Side-chain swaps in a minibinder for an S24/S26 family peptidase

The target is an S24/S26 family peptidase from Bacillota.

Target sequence: MINTEKRLIPSDILFSAISKELEENRKATFTVTGMSMYPLLCHGRDQVIVSTCQIEKLHIGDIVLFQTPENRYLLHRITQLKKETFISTGDGNSQRDGEFPFSCIIAQVTSIIRDSKRIECNGLKWNLFSYVWMFLFPIRKVMFKTWFHLRPYIKH

Starting binder: MDENRAKFKMKDKDGNEITVTVISIELAQQEYDDSYAIYFNGIDEKGKKRRLRLKDGILELIQ

Co-folded model of the target and the binder:
């Protein structure tokens, strides 16, 4: 007998349910966990506010919540836009996630809450950081390799 | 107002069907994985607080 406390959710039902909560100005606030969006988004420090994504207004540097074909849920930055697809990368990752159709996008990050202050993801400081961090992508492998070699010797 | 909220039908441990009306959504990243689990916090029709976890396409009643 199959466990009745679990059920498989088709992606369209999931997207509809989340979109319903977002469309009535019921913005969702998420506490950031993990390291995949470090250094912009730090575990326990930051919250993100997400809203429905307007595909036609997407820009390189925007952060989206999306579902991969493998049913993984990622909150990563768009690092390349194509006609019908996007390429994403976590800020704390040294490798790109892959290329995904826009239909995989569940929501878009519109604001960050840090220390009770709201930072809009369309301001000058935001755009400058996003551009600089993406520009530094080629050296992230060296940065992370150096970090991992030094971790055992660094006091936490 | 309440009709615009997301609702999920689940079965509890006793086999009773419940309907959870979502109040809030949370994301939690796994320790060694870039992916998130999506949590839905809500209330069932009897007013009991419920929590659902969505991971890898599977929605599970955990509270």
């Amino acid at each position: 007998m199959i466990n009745t406390e679990k059920r498989l959710i088709p992606s369209d039902i999931l997207f509809s349910a989340i979109s319903k909560e977002l469309e009535e100005n019921r913005k969702a606030t998420f506490t950031v966990t993990g390291m995949s969006m470090y250094p912009l988004l730090c575990h326990g420090r930051d919250q993100v506010i997400v809203s429905t994504c307007q595909i036609e207004k997407l820009h390189i540097g925007d952060i989206v919540l999306f579902q991969t074909p493998e049913n993984r849920y990622l909150l990563h930055r768009i690092t390349q836009l194509k006609k019908e697809t996007f390429i994403s990368t976590g800020d704390g990752n040294s490798q790109r996630d892959g290329e995904f159709p826009f239909s995989c996008i569940i929501a878009q990050v519109t604001s960050i809450i840090r220390d009770s202050k709201r930072i809009e993801c369309n301001g000058l400081k935001w755009n400058l950081f996003s551009y600089v961090w993406m520009f530094l992508f080629p050296i992230r492998k060296v940065m992370f390799k150096t970090w991992f070699h030094l971790r055992p010797y660094i006091k936490h | 107002m309440d009709e615009n909220r997301a609702k999920f039908k689940m079965k509890d441990k006793d086999g009773n069907e419940i309907t959870v009306t979502v109040i809030s959504i949370e994301l939690a990243q796994q320790e060694y994985d870039d992916s998130y689990a999506i949590y839905f916090n809500g209330i069932d029709e009897k007013g009991k607080k419920r929590r659902l976890r969505l991971k890898d396409g599977i929605l599970e009643l955990i509270q």

Every structure and binding outcome here is a computational prediction, and none has been measured.

Candidate 1. Adding I25F to the binder should make binding tighter. On the binder's second strand, I25 rests against target E21 and F30. The phenylalanine keeps E21 and trades F30 for I18, L22 and A28, so the larger ring probably fills this mostly hydrophobic patch better. This becomes the baseline, the best design so far and the one the next swaps are made on.

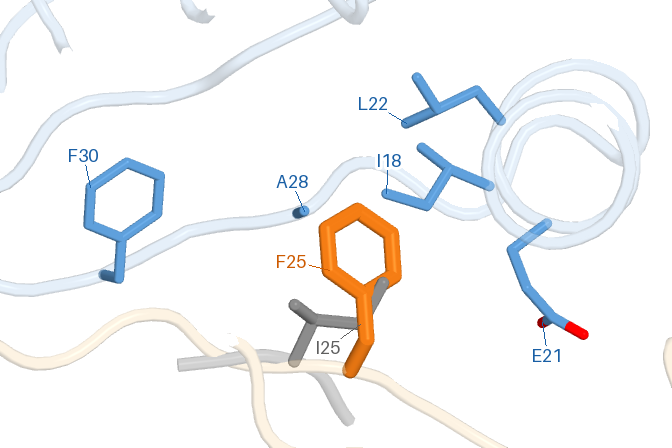
I25F beside target I18, E21, L22, A28 and F30, with the old side chain gray, the new one orange and target residues blue. In every panel, a dashed line is a polar contact in that particular model; the text counts only contacts that most of the models share.

Candidate 2. With the loop swaps R5K and S35N, predicted binding goes down. Binder R5 forms a salt bridge with target E21, while lysine only brushes that helix. N35 keeps serine's contacts with target R72 and Y73. The lost bridge is the likelier cause, though the swaps are not separated. Both are dropped.

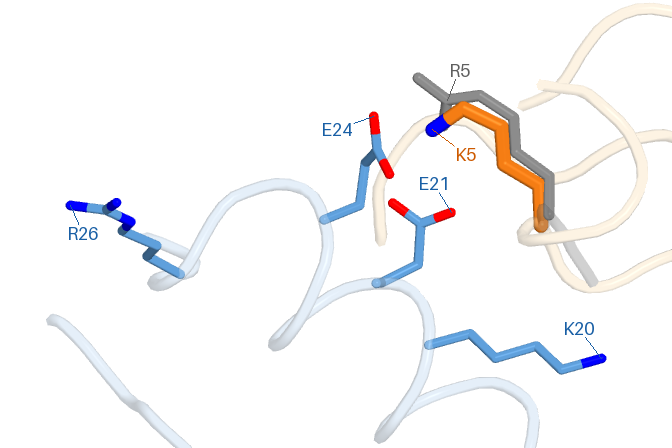
R5K with target K20, E21, E24 and R26.

Candidate 3. Per the model, A6L with D12E probably lowers affinity sharply. In the baseline, the binder's small loop residue A6 sits against A17 on a target helix, and D12 hardly reaches target T4. Leucine may crowd the helix, but the variant has no reliable pose in which to check. The baseline stands.

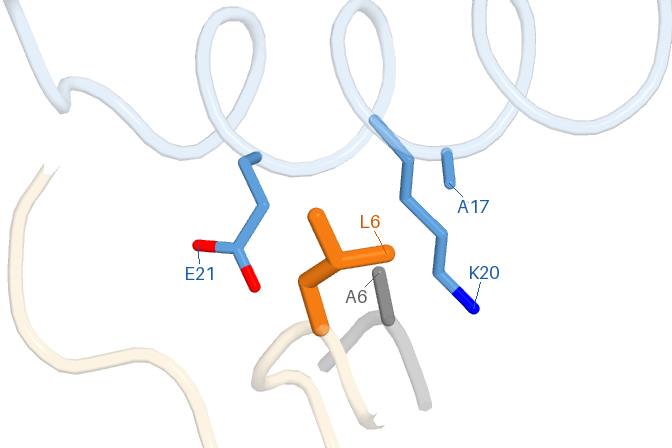
A6L with target A17, K20 and E21.

Candidate 4. Adding D56Q and G57N should tighten binding. In this binder loop, G57 hydrogen-bonds to target I9 and Y73 through its backbone alone. Asparagine keeps those bonds, leans on N71, and uses its amide to reach S11, Q67, Y73 and the I9 backbone. Position 56 stays peripheral, so the new polar network is the likelier source of the gain. Both swaps enter the baseline.

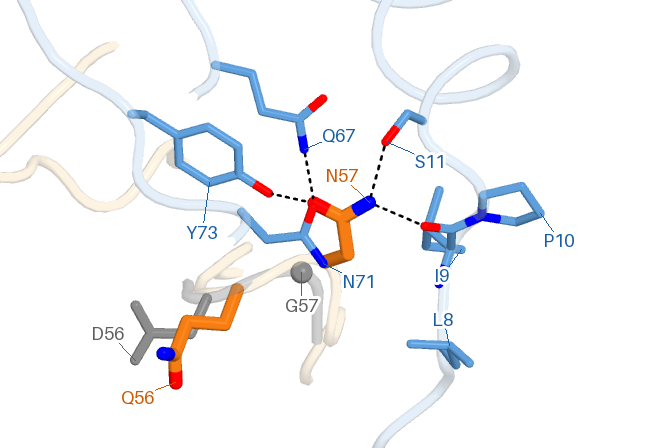
G57N and D56Q with target I9, S11, Q67, N71 and Y73.

Candidate 5. For F25Y with L59W, the predicted direction is steeply downward. Binder Y25 hydrogen-bonds to target E21 but loses the ring's contacts with I18, L22, A28 and V50, and its strand forms new backbone bonds to T31 and T33. On the binder's last strand, W59 keeps leucine's contacts with target R7 and I9 and adds L14. The hydroxyl may suit the greasy patch poorly, or the tryptophan may be too bulky. Neither is kept.

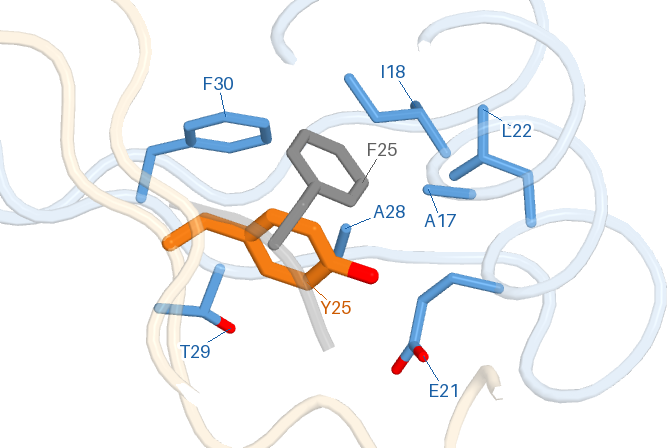
F25Y with target I18, E21, L22, A28 and F30.

Candidate 6. The model expects V22K with L27Y to cut affinity heavily. On the binder's second strand, V22 lies against target E21, and L27 nestles against the hydrophobic F30 and L65. A larger, more polar tyrosine might not fit there, but no trustworthy pose emerges, so the cause stays open. The baseline holds.

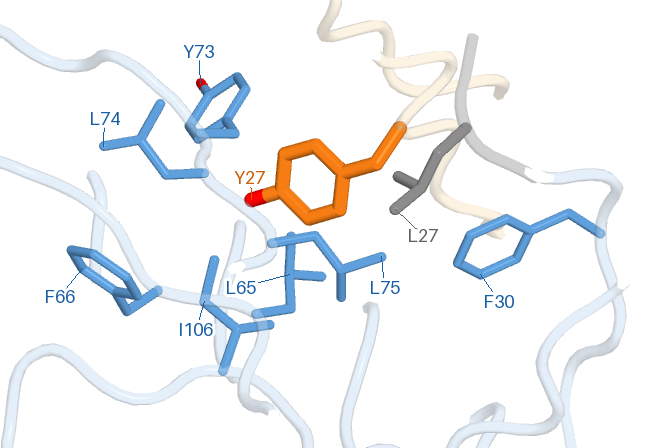
L27Y laid onto the earlier design's pose, with target F30, L65, Y73 and L75.

Candidate 7. Adding D12P should make binding no different. Binder D12, on the first strand, grazes target E5, and proline grazes T4 instead. A salt bridge appears between binder E17 and target R7 without evident benefit. The swap is not carried forward.

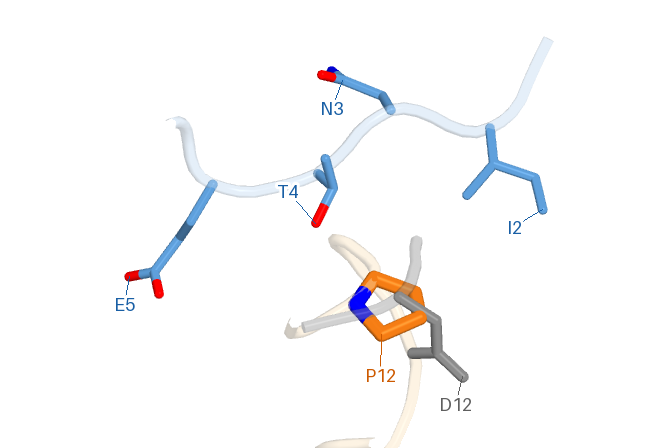
D12P near target T4 and E5.

Candidate 8. With I23S, predicted binding moves neither up nor down. Isoleucine and serine both only skim target E21 from the binder's second strand, so there seems to be little hydrophobic contact to lose. I23 stays.

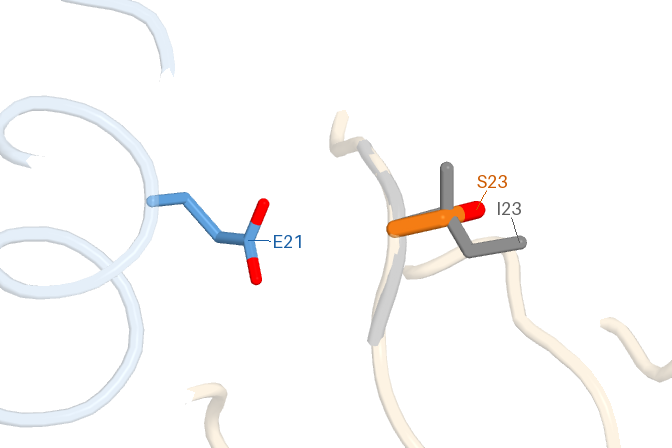
I23S near target E21.

Candidate 9. Per the model, F25I with N57G probably lowers affinity a great deal. Both restore starting residues. Binder I25 touches target I18, E21 and F30 but gives up L22, A28 and V50, while G57 retains only backbone bonds to I9 and Y73. Shedding the ring and the amide together plausibly explains the size of the fall. The baseline keeps F25 and N57.

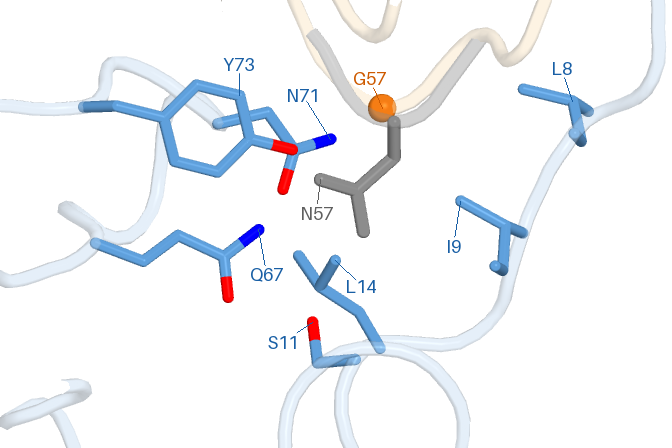
N57G with target I9, S11, Q67, N71 and Y73.

Candidate 10. Adding K11I and N57G should weaken binding. Binder position 11, on the first strand, scarcely meets target E5 with either side chain. Glycine again removes the side-chain bonds to target S11, Q67 and Y73, making it the main suspect. The drop is smaller than in candidate 9, consistent with F25 still being present. Both swaps are discarded.

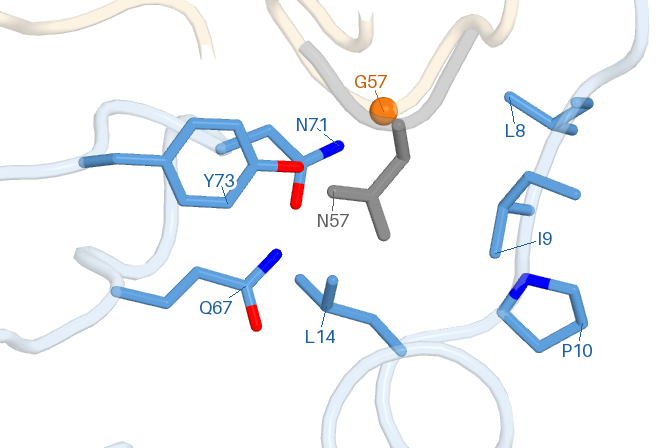
N57G with target I9, Q67, N71 and Y73.

Candidate 11. For D34P with L54V, the predicted direction is upward. Binder loop residue D34 contacts target S36 and hydrogen-bonds to N93, whereas proline only brushes R72 and L74. On the fourth strand, V54 keeps leucine's contacts with target L14 and Y73 but loses I9. Elsewhere, binder I38 gains target L14, and binder M10 and K11 engage target E5. A stiffer loop or a snugger fit could help, but the contacts give no clear explanation. Both swaps join the baseline.

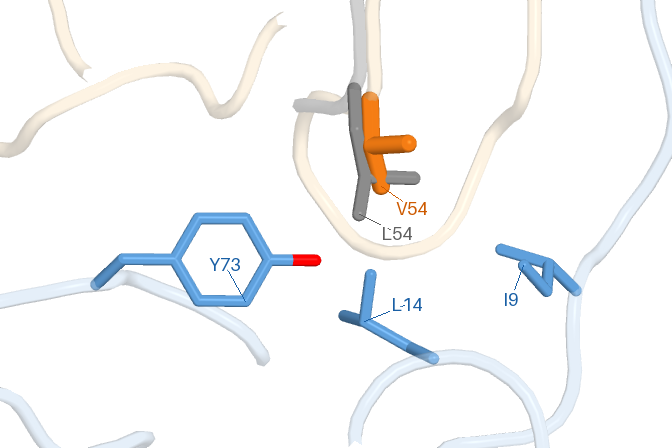
L54V with target I9, L14 and Y73.

Candidate 12. F8V with I23R probably costs a lot of affinity, according to the model. Binder F8, on the first strand, spans target I9 and A17, while valine just grazes I13. Nearby, binder K9 and K11 lose their backbone bonds to target R7 and E5. Binder R23 finds no stable partner. Since position 23 tolerated serine, the missing ring looks more responsible, although arginine could contribute. Neither swap stays.

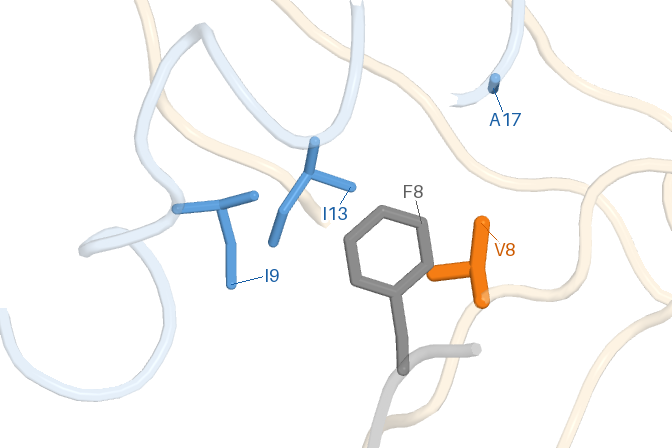
F8V with target I9, I13 and A17.

Candidate 13. Adding A6L and F25I should make binding much weaker. Binder L6 touches target A17 as alanine does, but its neighbors suffer: R5 loses its salt bridge to target E21, and F8 loses A17. Binder I25 keeps target I18 and E21 without reaching L22 or A28. Each swap has already appeared in a pair that fared badly, so both may hurt. The baseline is unchanged.

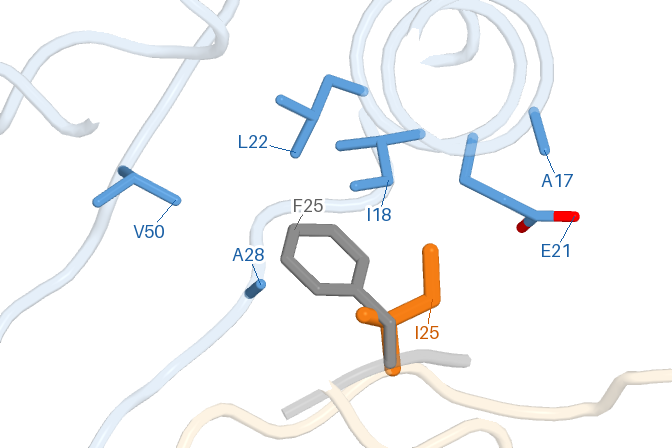
F25I with target I18, E21, L22 and A28.

Candidate 14. K11R leaves predicted binding about level. Binder K11 lies along target E5 and forms a backbone hydrogen bond with it, while arginine only skims T4 and E5. Those edge contacts appear to be worth little. K11 remains.

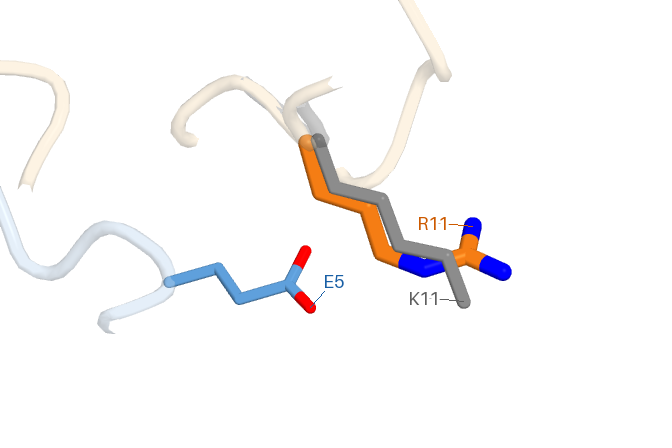
K11R near target E5.

Candidate 15. Per the model, M10N with I23N probably does not alter affinity. On the binder's first strand, asparagine replaces methionine's contact against target E5 with a hydrogen bond to that residue's backbone, perhaps an even trade. Binder N23 stays at the fringe near target E21. Neither is adopted.

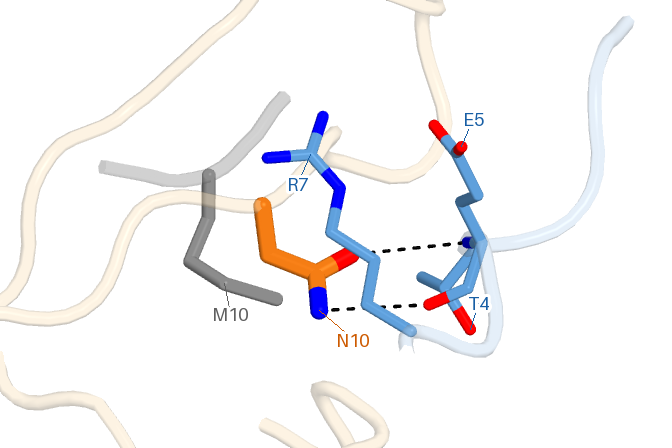
M10N with target T4, E5 and R7.

Candidate 16. Adding K11L and D33E should leave binding much the same. Binder L11 loses lysine's hold on target E5, and the longer E33 loses the loop's salt bridge to target R72. Neither interaction seems essential, and the baseline stands.

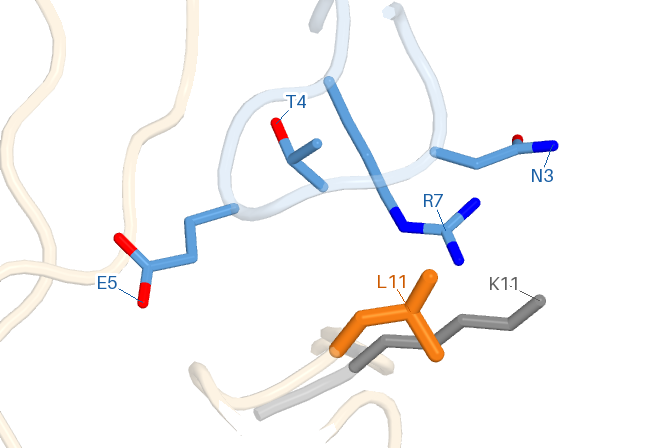
K11L with target N3, T4, E5 and R7.

The best design overall is candidate 11, carrying I25F, D34P, L54V, D56Q and G57N. Its modelled interface is confident, and it is predicted to bind far better than the starting binder.

Final binder: MDENRAKFKMKDKDGNEITVTVISFELAQQEYDPSYAIYFNGIDEKGKKRRLRVKQNILELIQ

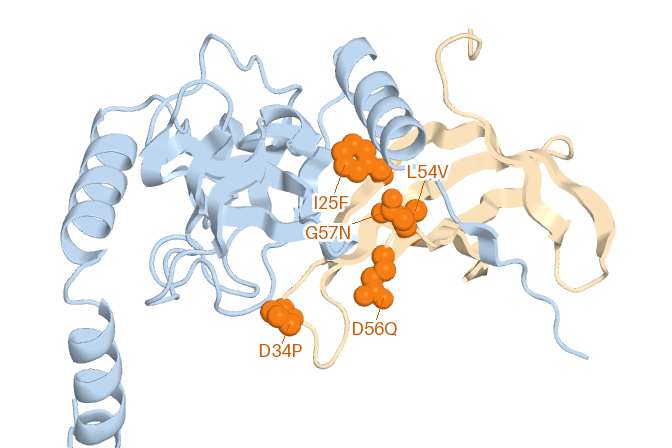
The whole final complex, with the target pale blue, the binder pale orange and side chains that differ from the start as orange spheres.

The predictions favor a binder that covers this target's hydrophobic surface with well-sized side chains. The clearest preference is phenylalanine at binder position 25, against target I18, L22 and A28. Evidence from paired swaps also supports asparagine at 57, bonding to target S11, Q67 and Y73, along with an aromatic ring at 8 over target I9 and A17, a small residue at 6, and arginine at 5 opposite target E21. P34 and V54 are favored as a pair.

The final model also rests on binder L27 against target F30 and L65, binder I38 and F40 against target L14 and I18, and backbone pairing of binder Y36, N57 and L59 with target Y73, I9 and R7. Of these, positions 36, 38 and 40 were never varied.

Binder positions 10, 11, 12, 23 and 33 accept some swaps with little predicted effect. The predictions argue against shrinking F8 or F25, stripping the side chain from N57 and enlarging A6. Tyrosine at 25 or 27, tryptophan at 59, lysine at 22 and arginine at 23 also call for caution, though each was seen only alongside another swap.